The target was a PadR family transcriptional regulator from Actinomycetes, or possibly one domain of it. Its site lay along a set of beta strands and their neighbouring loops, where a small nonpolar patch sat beside several acidic side chains.

The target sequence was: MDFKLTPAVVRILQAFLTAPQTPRYGMQLMEAAKVSSGSLYPALTRLERAGWIVGADEDIDPRTEGRPARRYYTMTGEGARTARLELAELSEQMRPPAPTPDWAAGTNPQGA

The starting binder, a nanobody of 112 residues, was: EVQLVESGGGLVQAGGSLRLSCVASGITVSTSTLAWYRQPPGNERDWVATISPDIKLRADSVKGRFTVSRDNAKNTLYLQMNSLEPEDTATYYCWDQANDIWGQGTLVTVSS

Co-folded model of the target and the binder:
Amino acid sequence: MDFKLTPAVVRILQAFLTAPQTPRYGMQLMEAAKVSSGSLYPALTRLERAGWIVGADEDIDPRTEGRPARRYYTMTGEGARTARLELAELSEQMRPPAPTPDWAAGTNPQGA
Amino acid sequence: EVQLVESGGGLVQAGGSLRLSCVASGITVSTSTLAWYRQPPGNERDWVATISPDIKLRADSVKGRFTVSRDNAKNTLYLQMNSLEPEDTATYYCWDQANDIWGQGTLVTVSS
């Protein structure tokens, strides 16, 4: 894996994994992942180079639609599988250790 | 049973045009997300274009030359290929995203 799972990348992957087959464009991803454009587009470049997502321009006539074509991104099948595995591994690494007895006040038996 | 049957491939000179068809059964094209992929000889399958109820997308390599469309009455997906180049030589497949079903493919050969 040629890139790091930074907090921004993690949030972007989670947004994709909500519906991996659904194409998303930049503003949708920024809103869903709560990231800025400055964080989003470098991450998209890395994910695309790694083959986890594919980017494509919308095929529209801008005059008919009243806007420019958007660039959409979709997870590849391999990207979705790999992302789930990597995020699951990260989630386990992030699990806090069990609390130590007495320090966490874990035994306060008020009726039990 | 979901089936996709491609047709319309053949031999064409560079600069020429072809229209590929993908007749679907077991799904409704108007509500499906469908895609065209191509496999050049000796290479992996590459994504070409996607159509869904709300979105048309195409790969950067075919932008301005290929157009995806559908005929809902005939339950058929099309790929209009213009300004063909030798690099477009490949077997072209249609793909149903929801069921992960492929057609048998249709060969396009572009001679220089």
């Amino acid at each position: 894996m040629d890139f790091k799972l930074t907090p921004a990348v993690v949030r972007i992957l989670q947004a994709f994994l909500t519906a991996p087959q659904t194409p998303r464009y930049g503003m949708q991803l920024m809103e869903a992942a709560k990231v800025s454009s400055g964080s989003l587009y470098p991450a998209l470049t890395r994910l695309e180079r790694a083959g986890w997502i594919v980017g494509a321009d919308e095929d529209i006539d801008p005059r008919t639609e009243g806007r420019p074509a958007r660039r959409y991104y979709t997870m590849t099948g391999e990207g979705a599988r790999t992302a789930r595995l990597e995020l699951a591994e990260l989630s386990e690494q992030m699990r806090p250790p069990a609390p130590t007895p007495d320090w966490a006040a874990g035994t306060n038996p008020q009726g039990a | 049973e979901v089936q996709l049957v491609e047709s319309g491939g053949g031999l064409v000179q560079a600069g020429g045009s072809l229209r590929l068809s993908c007749v679907a059964s077991g799904i409704t094209v108007s509500t499906s997300t469908l895609a065209w992929y191509r496999q050049p000889p000796g290479n992996e399958r590459d994504w070409v274009a996607t159509i869904s109820p709300d979105i048309k997308l195409r790969a950067d390599s075919v932008k301005g030359r290929f157009t995806v469309s559908r005929d809902n009455a005939k339950n058929t997906l099309y790929l209009q290929m213009n300004s063909l180049e030798p690099e477009d030589t490949a077997t072209y497949y249609c793909w149903d995203q929801a069921n992960d079903i492929w057609g048998q493919g249709t060969l396009v050969t572009v001679s220089s």

Numbering runs sequentially along each chain, not by an antibody scheme. Every structure and binding outcome here was a prediction, with no experimental measurement behind it.

At the outset, the binder made most of its contacts through CDR2, its second binding loop, which lay against target Pro23, Asp59 and Tyr72. Each step altered the best design so far, called the parent, and was judged against it.

The first step changed binder Leu57 to Thr. The leucine, in CDR2, had rested on target Pro23 and Tyr72. Binding dropped, according to the model. The variant could not be placed reliably, but threonine is shorter and more polar, so it probably covered those two rings less well.

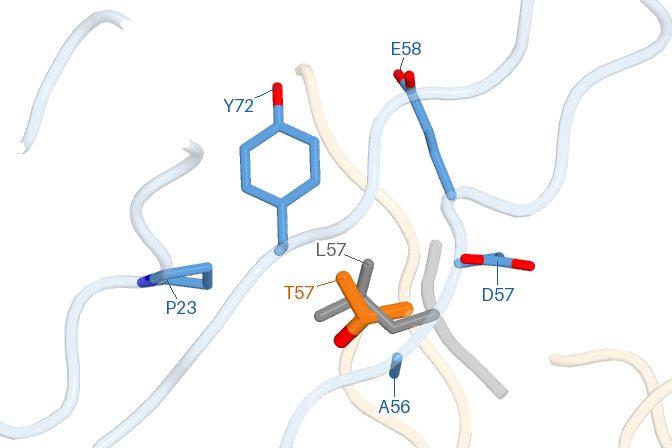
Binder Leu57 to Thr, with the old side chain gray, the new one orange, and target residues including Pro23 and Tyr72 blue. Dashes in these pictures mark polar contacts in a single prediction; the description keeps to bonds found in a majority of the models.

Next came three CDR2 changes: Ile55 to Val, Leu57 to His and Arg58 to Trp. Ile55 had touched target Tyr72, Leu57 had touched Pro23 and Tyr72, and Arg58 had formed a salt bridge with target Asp59. This binder underperformed the parent in predicted binding, and its position was uncertain. It gave up aliphatic surface and a charge pair together, so no single change could be blamed.

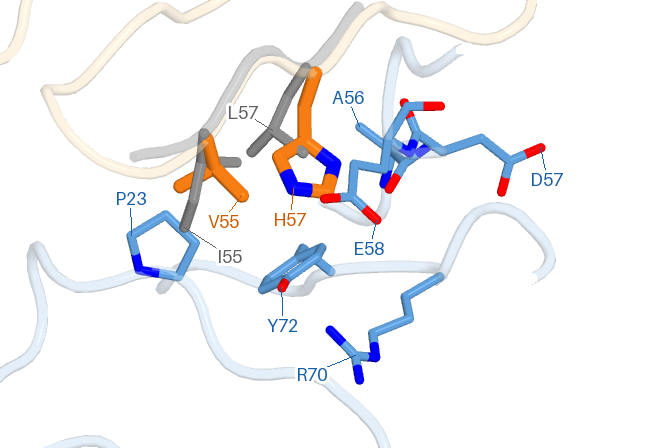
Binder Leu57 to His and Ile55 to Val, overlaid on the parent's pose near target Pro23, Glu58 and Tyr72.

Binder Ile55 to Glu then replaced a side chain that leaned on target Tyr72. The change was expected to lower affinity. No dependable complex emerged, though a carboxylate would plausibly be a poor partner for an aromatic ring, especially with target Glu58 and Asp59 in the neighbourhood.

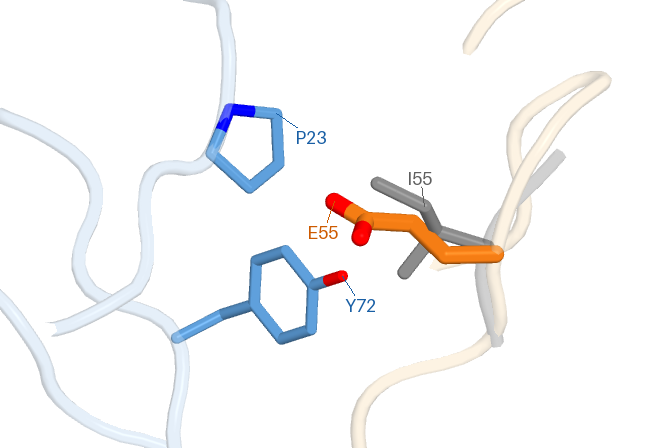
Binder Ile55 to Glu, beside target Pro23 and Tyr72.

In CDR3, the binder was altered by Gln97 to Tyr, where the glutamine had lain against target Gln21. Its modelled grip tightened, and this design became the parent. The tyrosine contacted target Pro20, Gln21 and Met75 and hydrogen bonded to the backbone of Thr76, suggesting that a broad ring with a polar tip reached more surface. The binder also shifted: its Thr33 gained packing and a backbone hydrogen bond at target Gln21, and its Leu57 reached target Glu58, while its Asp60 lost a salt bridge to target Arg71.

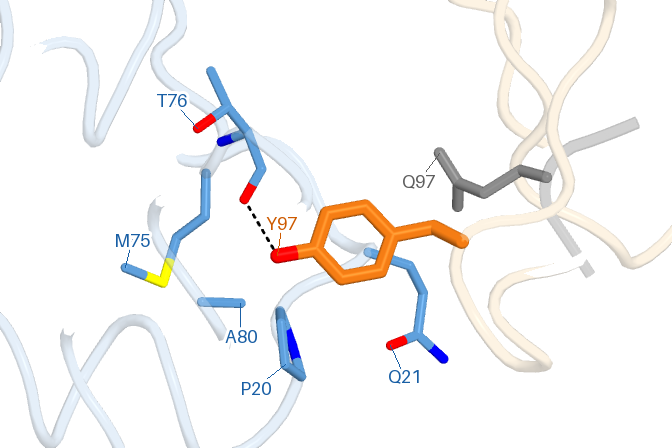
Binder Gln97 to Tyr, among target Pro20, Gln21, Met75 and Thr76.

The following step introduced Ile55 to Leu, at a binder position now touching target Pro23 and Tyr72. Predicted affinity was compromised, so isoleucine stayed. The leucine kept Tyr72 but traded Pro23 for Glu58, and the binder moved. Its Tyr97 gained target Thr22, but its Thr33 let go of target Gln21 and its Trp95 left target Gly77. Those losses may have outweighed the gains.

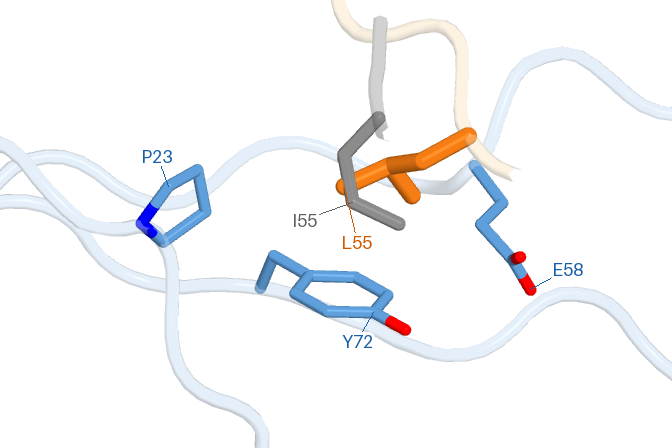
Binder Ile55 to Leu, with target Pro23, Glu58 and Tyr72.

Binder Leu57 to Phe was tried next, the leucine having sat among target Pro23, Ala56, Glu58 and Tyr72. Binding rose in the model, and the change was carried forward. Phenylalanine retained Pro23, Ala56 and Tyr72 and reached Thr74 in place of Glu58. Its larger, flat side chain probably fitted the nonpolar patch more fully in this arrangement.

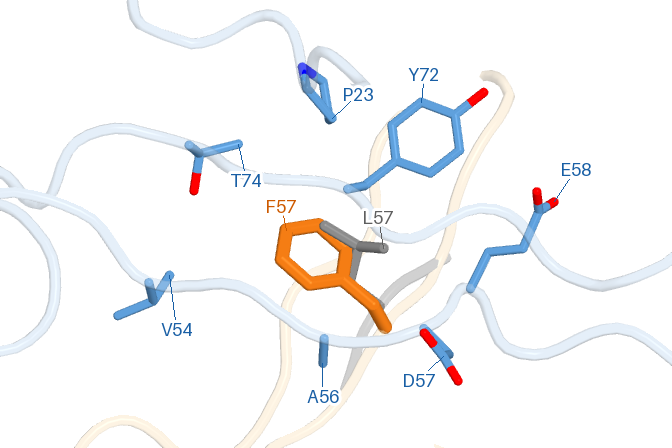
Binder Leu57 to Phe, among target Pro23, Ala56, Tyr72 and Thr74.

With Phe57 in place, binder Ile55 to Leu returned, the isoleucine still resting on target Pro23 and Tyr72. The variant fell far short of the parent in computed binding. It had no trustworthy placement, so a poor fit between the differently branched side chain and the nearby phenylalanine was only a possibility.

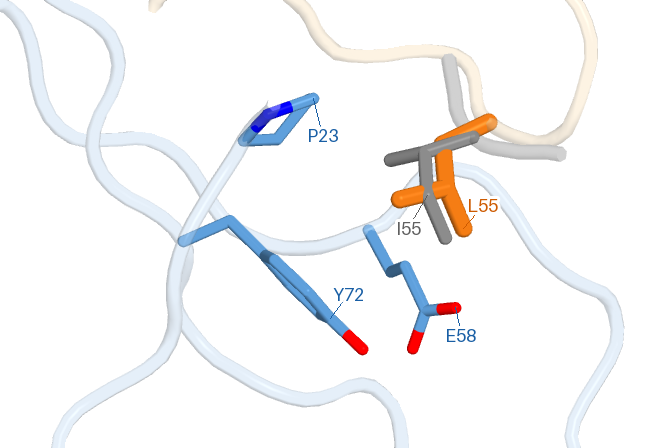
Binder Ile55 to Leu, near target Pro23, Glu58 and Tyr72.

Another step combined binder Thr33 to Ala, Ile55 to His and Phe57 to Trp. Thr33, in CDR1, had hydrogen bonded to the backbone of target Gln21, while the other two shared target Pro23 and Tyr72. The combination was expected to lower affinity sharply, and the geometry was left unresolved. The missing hydroxyl, the more polar histidine or the bulkier tryptophan could each have contributed.

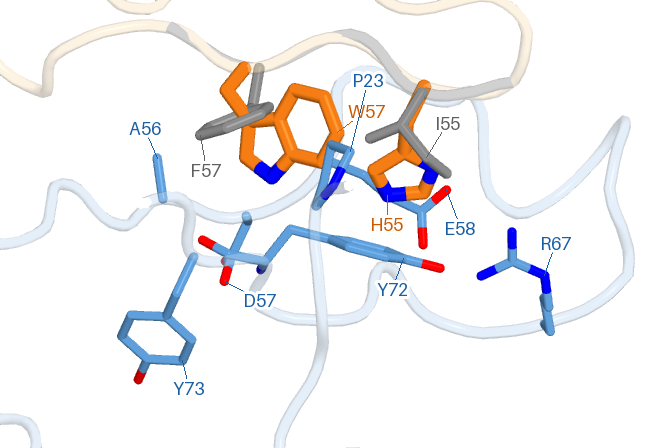
Binder Phe57 to Trp and Ile55 to His, superimposed on the parent's pose beside target Pro23, Ala56 and Tyr72.

The binder was then altered by Lys56 to Arg in CDR2. The lysine had lain against target Asp59, their backbones joined by a hydrogen bond. The predicted grip loosened greatly, with no credible binding arrangement. Arginine keeps both the charge and the backbone groups, so the parent's contacts did not explain this result.

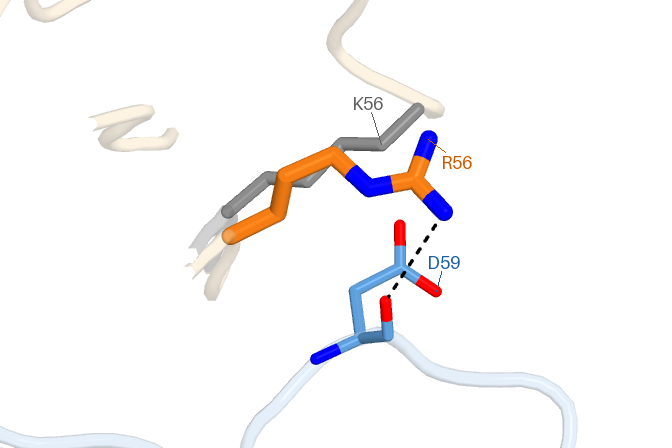
Binder Lys56 to Arg, beside target Asp59.

Ser30 to Gly changed a CDR1 residue that had no consistent contact with the target. Computed affinity was severely compromised. Glycine made no lasting contact either, but binder Tyr97 lost a hydrogen bond that, in this parent, went to the backbone of target Met75. Added loop flexibility might have disturbed the interface from a distance.

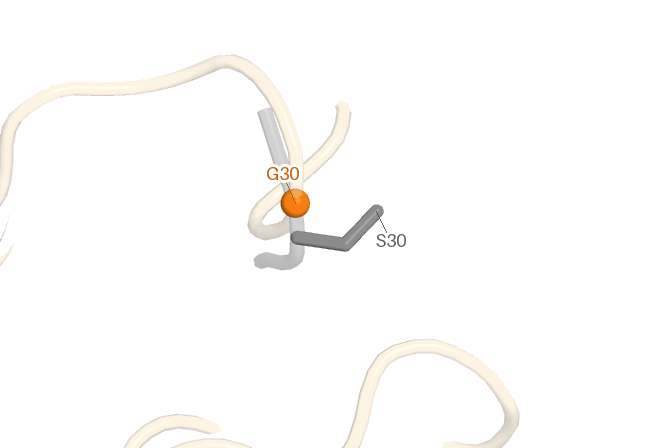
Binder Ser30 to Gly, with no target residue near enough to draw.

Binder Thr33 to Ile, Ile55 to Pro and Phe57 to Tyr were tried together. The threonine had held target Gln21, and the other two had covered the patch around target Pro23 and Tyr72. Binding dropped steeply, according to the model, and no clear complex formed. Isoleucine lacks a hydroxyl, proline constrains the backbone and tyrosine adds a polar tip, any of which might have mattered.

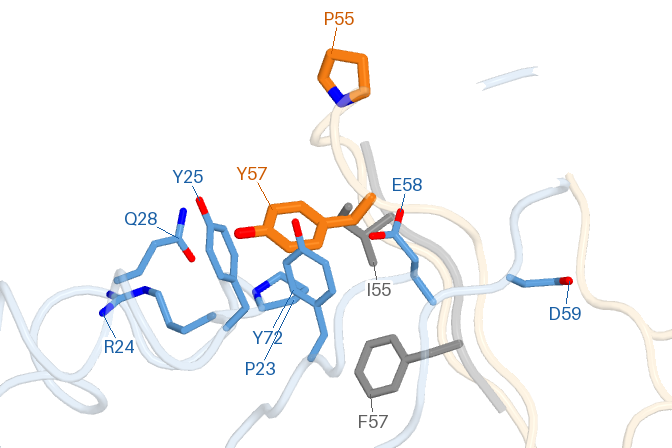
Binder Phe57 to Tyr and Ile55 to Pro, laid over the parent's pose near target Pro23, Tyr25 and Tyr72.

Ala59 to Val enlarged a CDR2 residue that had no regular partner on the target. This binder underperformed the parent by a wide margin in predicted binding and could not be positioned with confidence. Perhaps the loop, as arranged around Ile55 and Phe57, could not accommodate a branched side chain there.

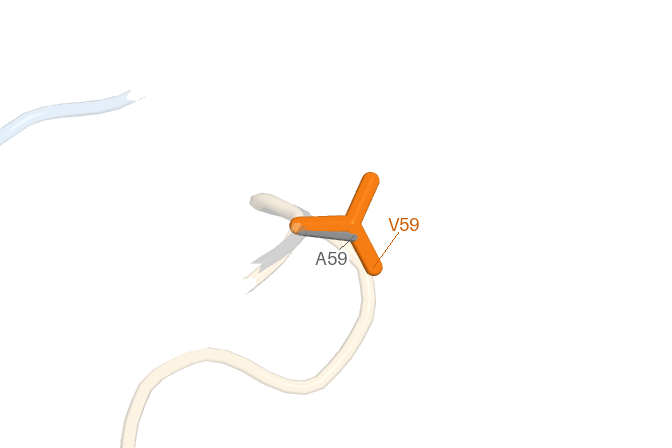
Binder Ala59 to Val, overlaid on the parent's pose, with no target residue close enough to draw.

The next step spanned all three binding loops, with Thr33 to Ser, Lys56 to Arg and Asp100 to Leu. The first two had hydrogen bonded to target Gln21 and Asp59 respectively, and Asp100 had formed a salt bridge with target Arg81. Affinity was expected to fall greatly, and the new contacts were uncertain. Losing the charge pair may have hurt, although Arg56 had already fared very poorly alone.

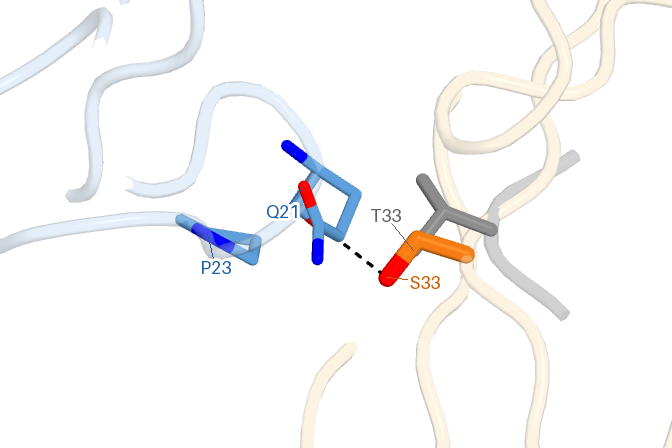
Binder Thr33 to Ser, with target Gln21 and Pro23.

Within CDR2, the binder was altered by Ile55 to Leu, Phe57 to Leu and Ala59 to Val. Ile55 had touched target Pro23 and Tyr72, Phe57 had touched those plus Ala56 and Thr74, and Ala59 had no stable contact. The modelled grip tightened greatly, making this the new parent. Both leucines met target Glu58 and Tyr72, Leu57 also covered Pro23, and Val59 reached target Val54. The binder shifted so that its framework Tyr37 hydrogen bonded to target Gln21, and its Glu44 met target Gly77 and bonded to the backbone of Glu78. Meanwhile, binder Thr33 and Ser52 released target Gln21 and Pro23.

Leu55 and Val59 had each lowered predicted binding when introduced singly. Yet this design differed from the earlier variant with leucine at both 55 and 57 only by Val59. The valine therefore appeared to help in the company of those leucines, probably because the three suited a different seating on the target.

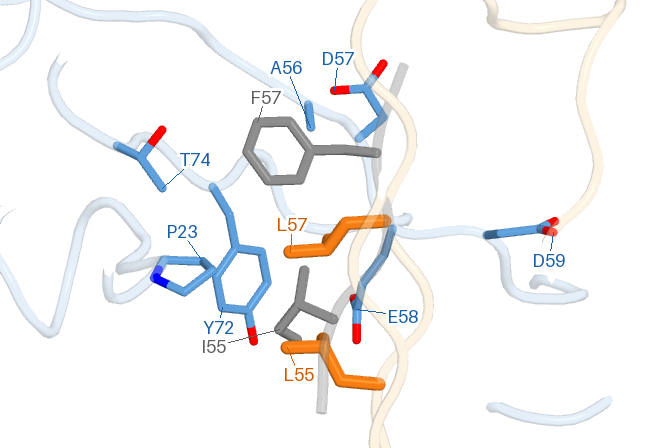
Binder Phe57 to Leu and Ile55 to Leu, among target Pro23, Glu58 and Tyr72.

Trp95 to Tyr was introduced into CDR3, where the tryptophan had rested on target Gln21. Predicted affinity was compromised. The smaller ring only grazed Gln21, and the binder's contacts from Val59 to target Val54 and from Glu44 to target Glu78 disappeared. Binder Tyr37 switched its bond to the backbone of Gln21, while binder Asp46 and Leu57 picked up target Gly77 and Ala56, apparently without making up the difference.

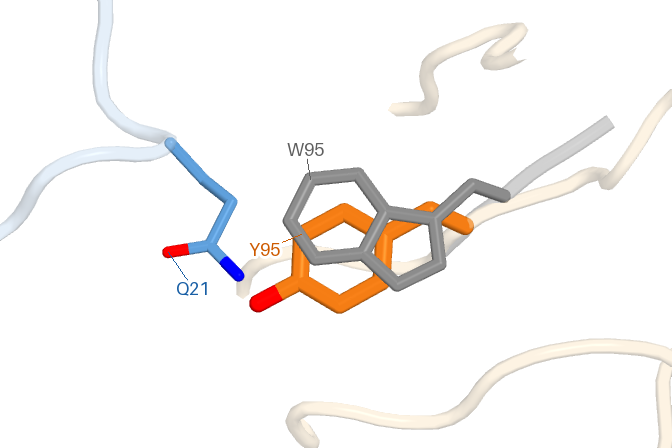
Binder Trp95 to Tyr, beside target Gln21.

Binder Leu57 to Asp was tried where the leucine lay across target Pro23, Glu58 and Tyr72. Binding dropped sharply in the model, leaving no reliable placement. Aspartate probably removed nonpolar cover while bringing a negative charge up to the acidic Glu58.

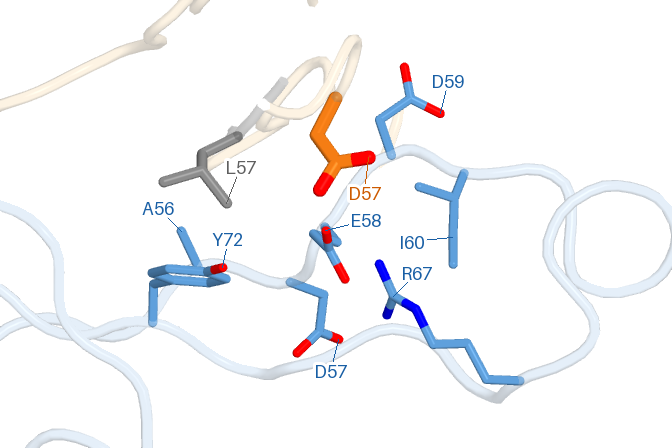
Binder Leu57 to Asp, superimposed on the parent's pose near target Asp57, Glu58, Asp59 and Tyr72.

Tyr97 to Phe removed the hydroxyl from a CDR3 residue that by now only brushed target Thr22. The variant underperformed the parent in predicted binding. Phenylalanine actually settled against target Gln21, Thr22 and Pro23, so the contacts did not account for the decline.

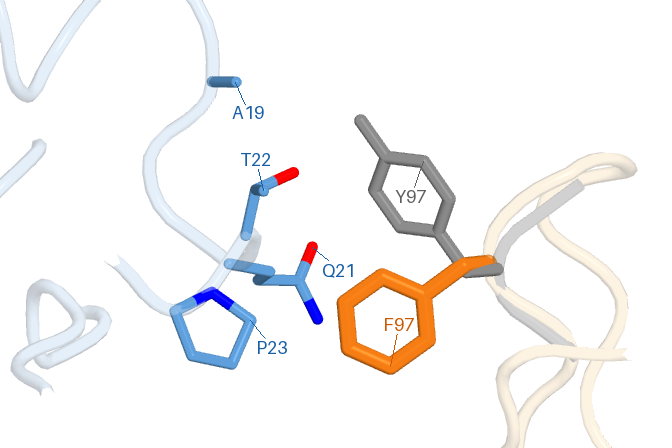
Binder Tyr97 to Phe, with target Gln21, Thr22 and Pro23.

Binder Val59 to Tyr replaced the side chain that sat against target Val54. The change was expected to lower affinity greatly. No convincing complex was found, and the likeliest reading was that a space suited to valine could not take a long aromatic side chain.

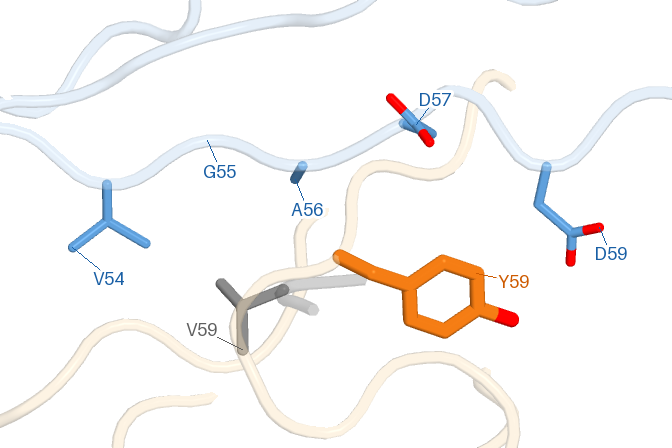
Binder Val59 to Tyr, laid over the parent's pose near target Val54, Gly55 and Ala56.

The best design overall carried Ile55 to Leu, Ala59 to Val and Gln97 to Tyr, with position 57 back at its original leucine. Its predicted binding was far better than that of the start, and its interface was modelled with confidence.

Its sequence was: EVQLVESGGGLVQAGGSLRLSCVASGITVSTSTLAWYRQPPGNERDWVATISPDLKLRVDSVKGRFTVSRDNAKNTLYLQMNSLEPEDTATYYCWDYANDIWGQGTLVTVSS

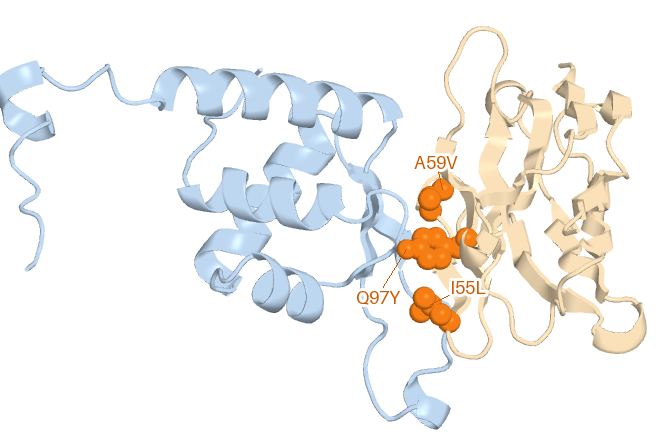
The whole final complex, with the target pale blue, the binder pale orange and the side chains that differ from the start as orange spheres.

For this target, the predictions favored a row of nonpolar CDR2 side chains: Leu55 and Leu57 over target Tyr72 and Glu58, with Leu57 also on Pro23, and a compact Val59 against target Val54. These were best chosen as a set, and framework Trp47 extended their cover across target Pro23, Val54, Ala56 and Thr74. Polar contacts surrounded them. Binder Lys56 and Arg58 held target Asp59 by a backbone hydrogen bond and a salt bridge, while binder Glu44, Asp60 and Lys63 paired with target Arg81, Arg71 and Asp57, though Asp60 also sat near the like charges of target Glu48 and Asp57. Target Gln21 took a hydrogen bond from binder Tyr37, and nearby the predictions preferred tryptophan at binder position 95 and tyrosine at 97.

They disfavored acidic residues at binder positions 55 and 57, a small polar one at 57, a large ring at 59, arginine at 56 and glycine at 30, each judged in the particular parent where it was tried.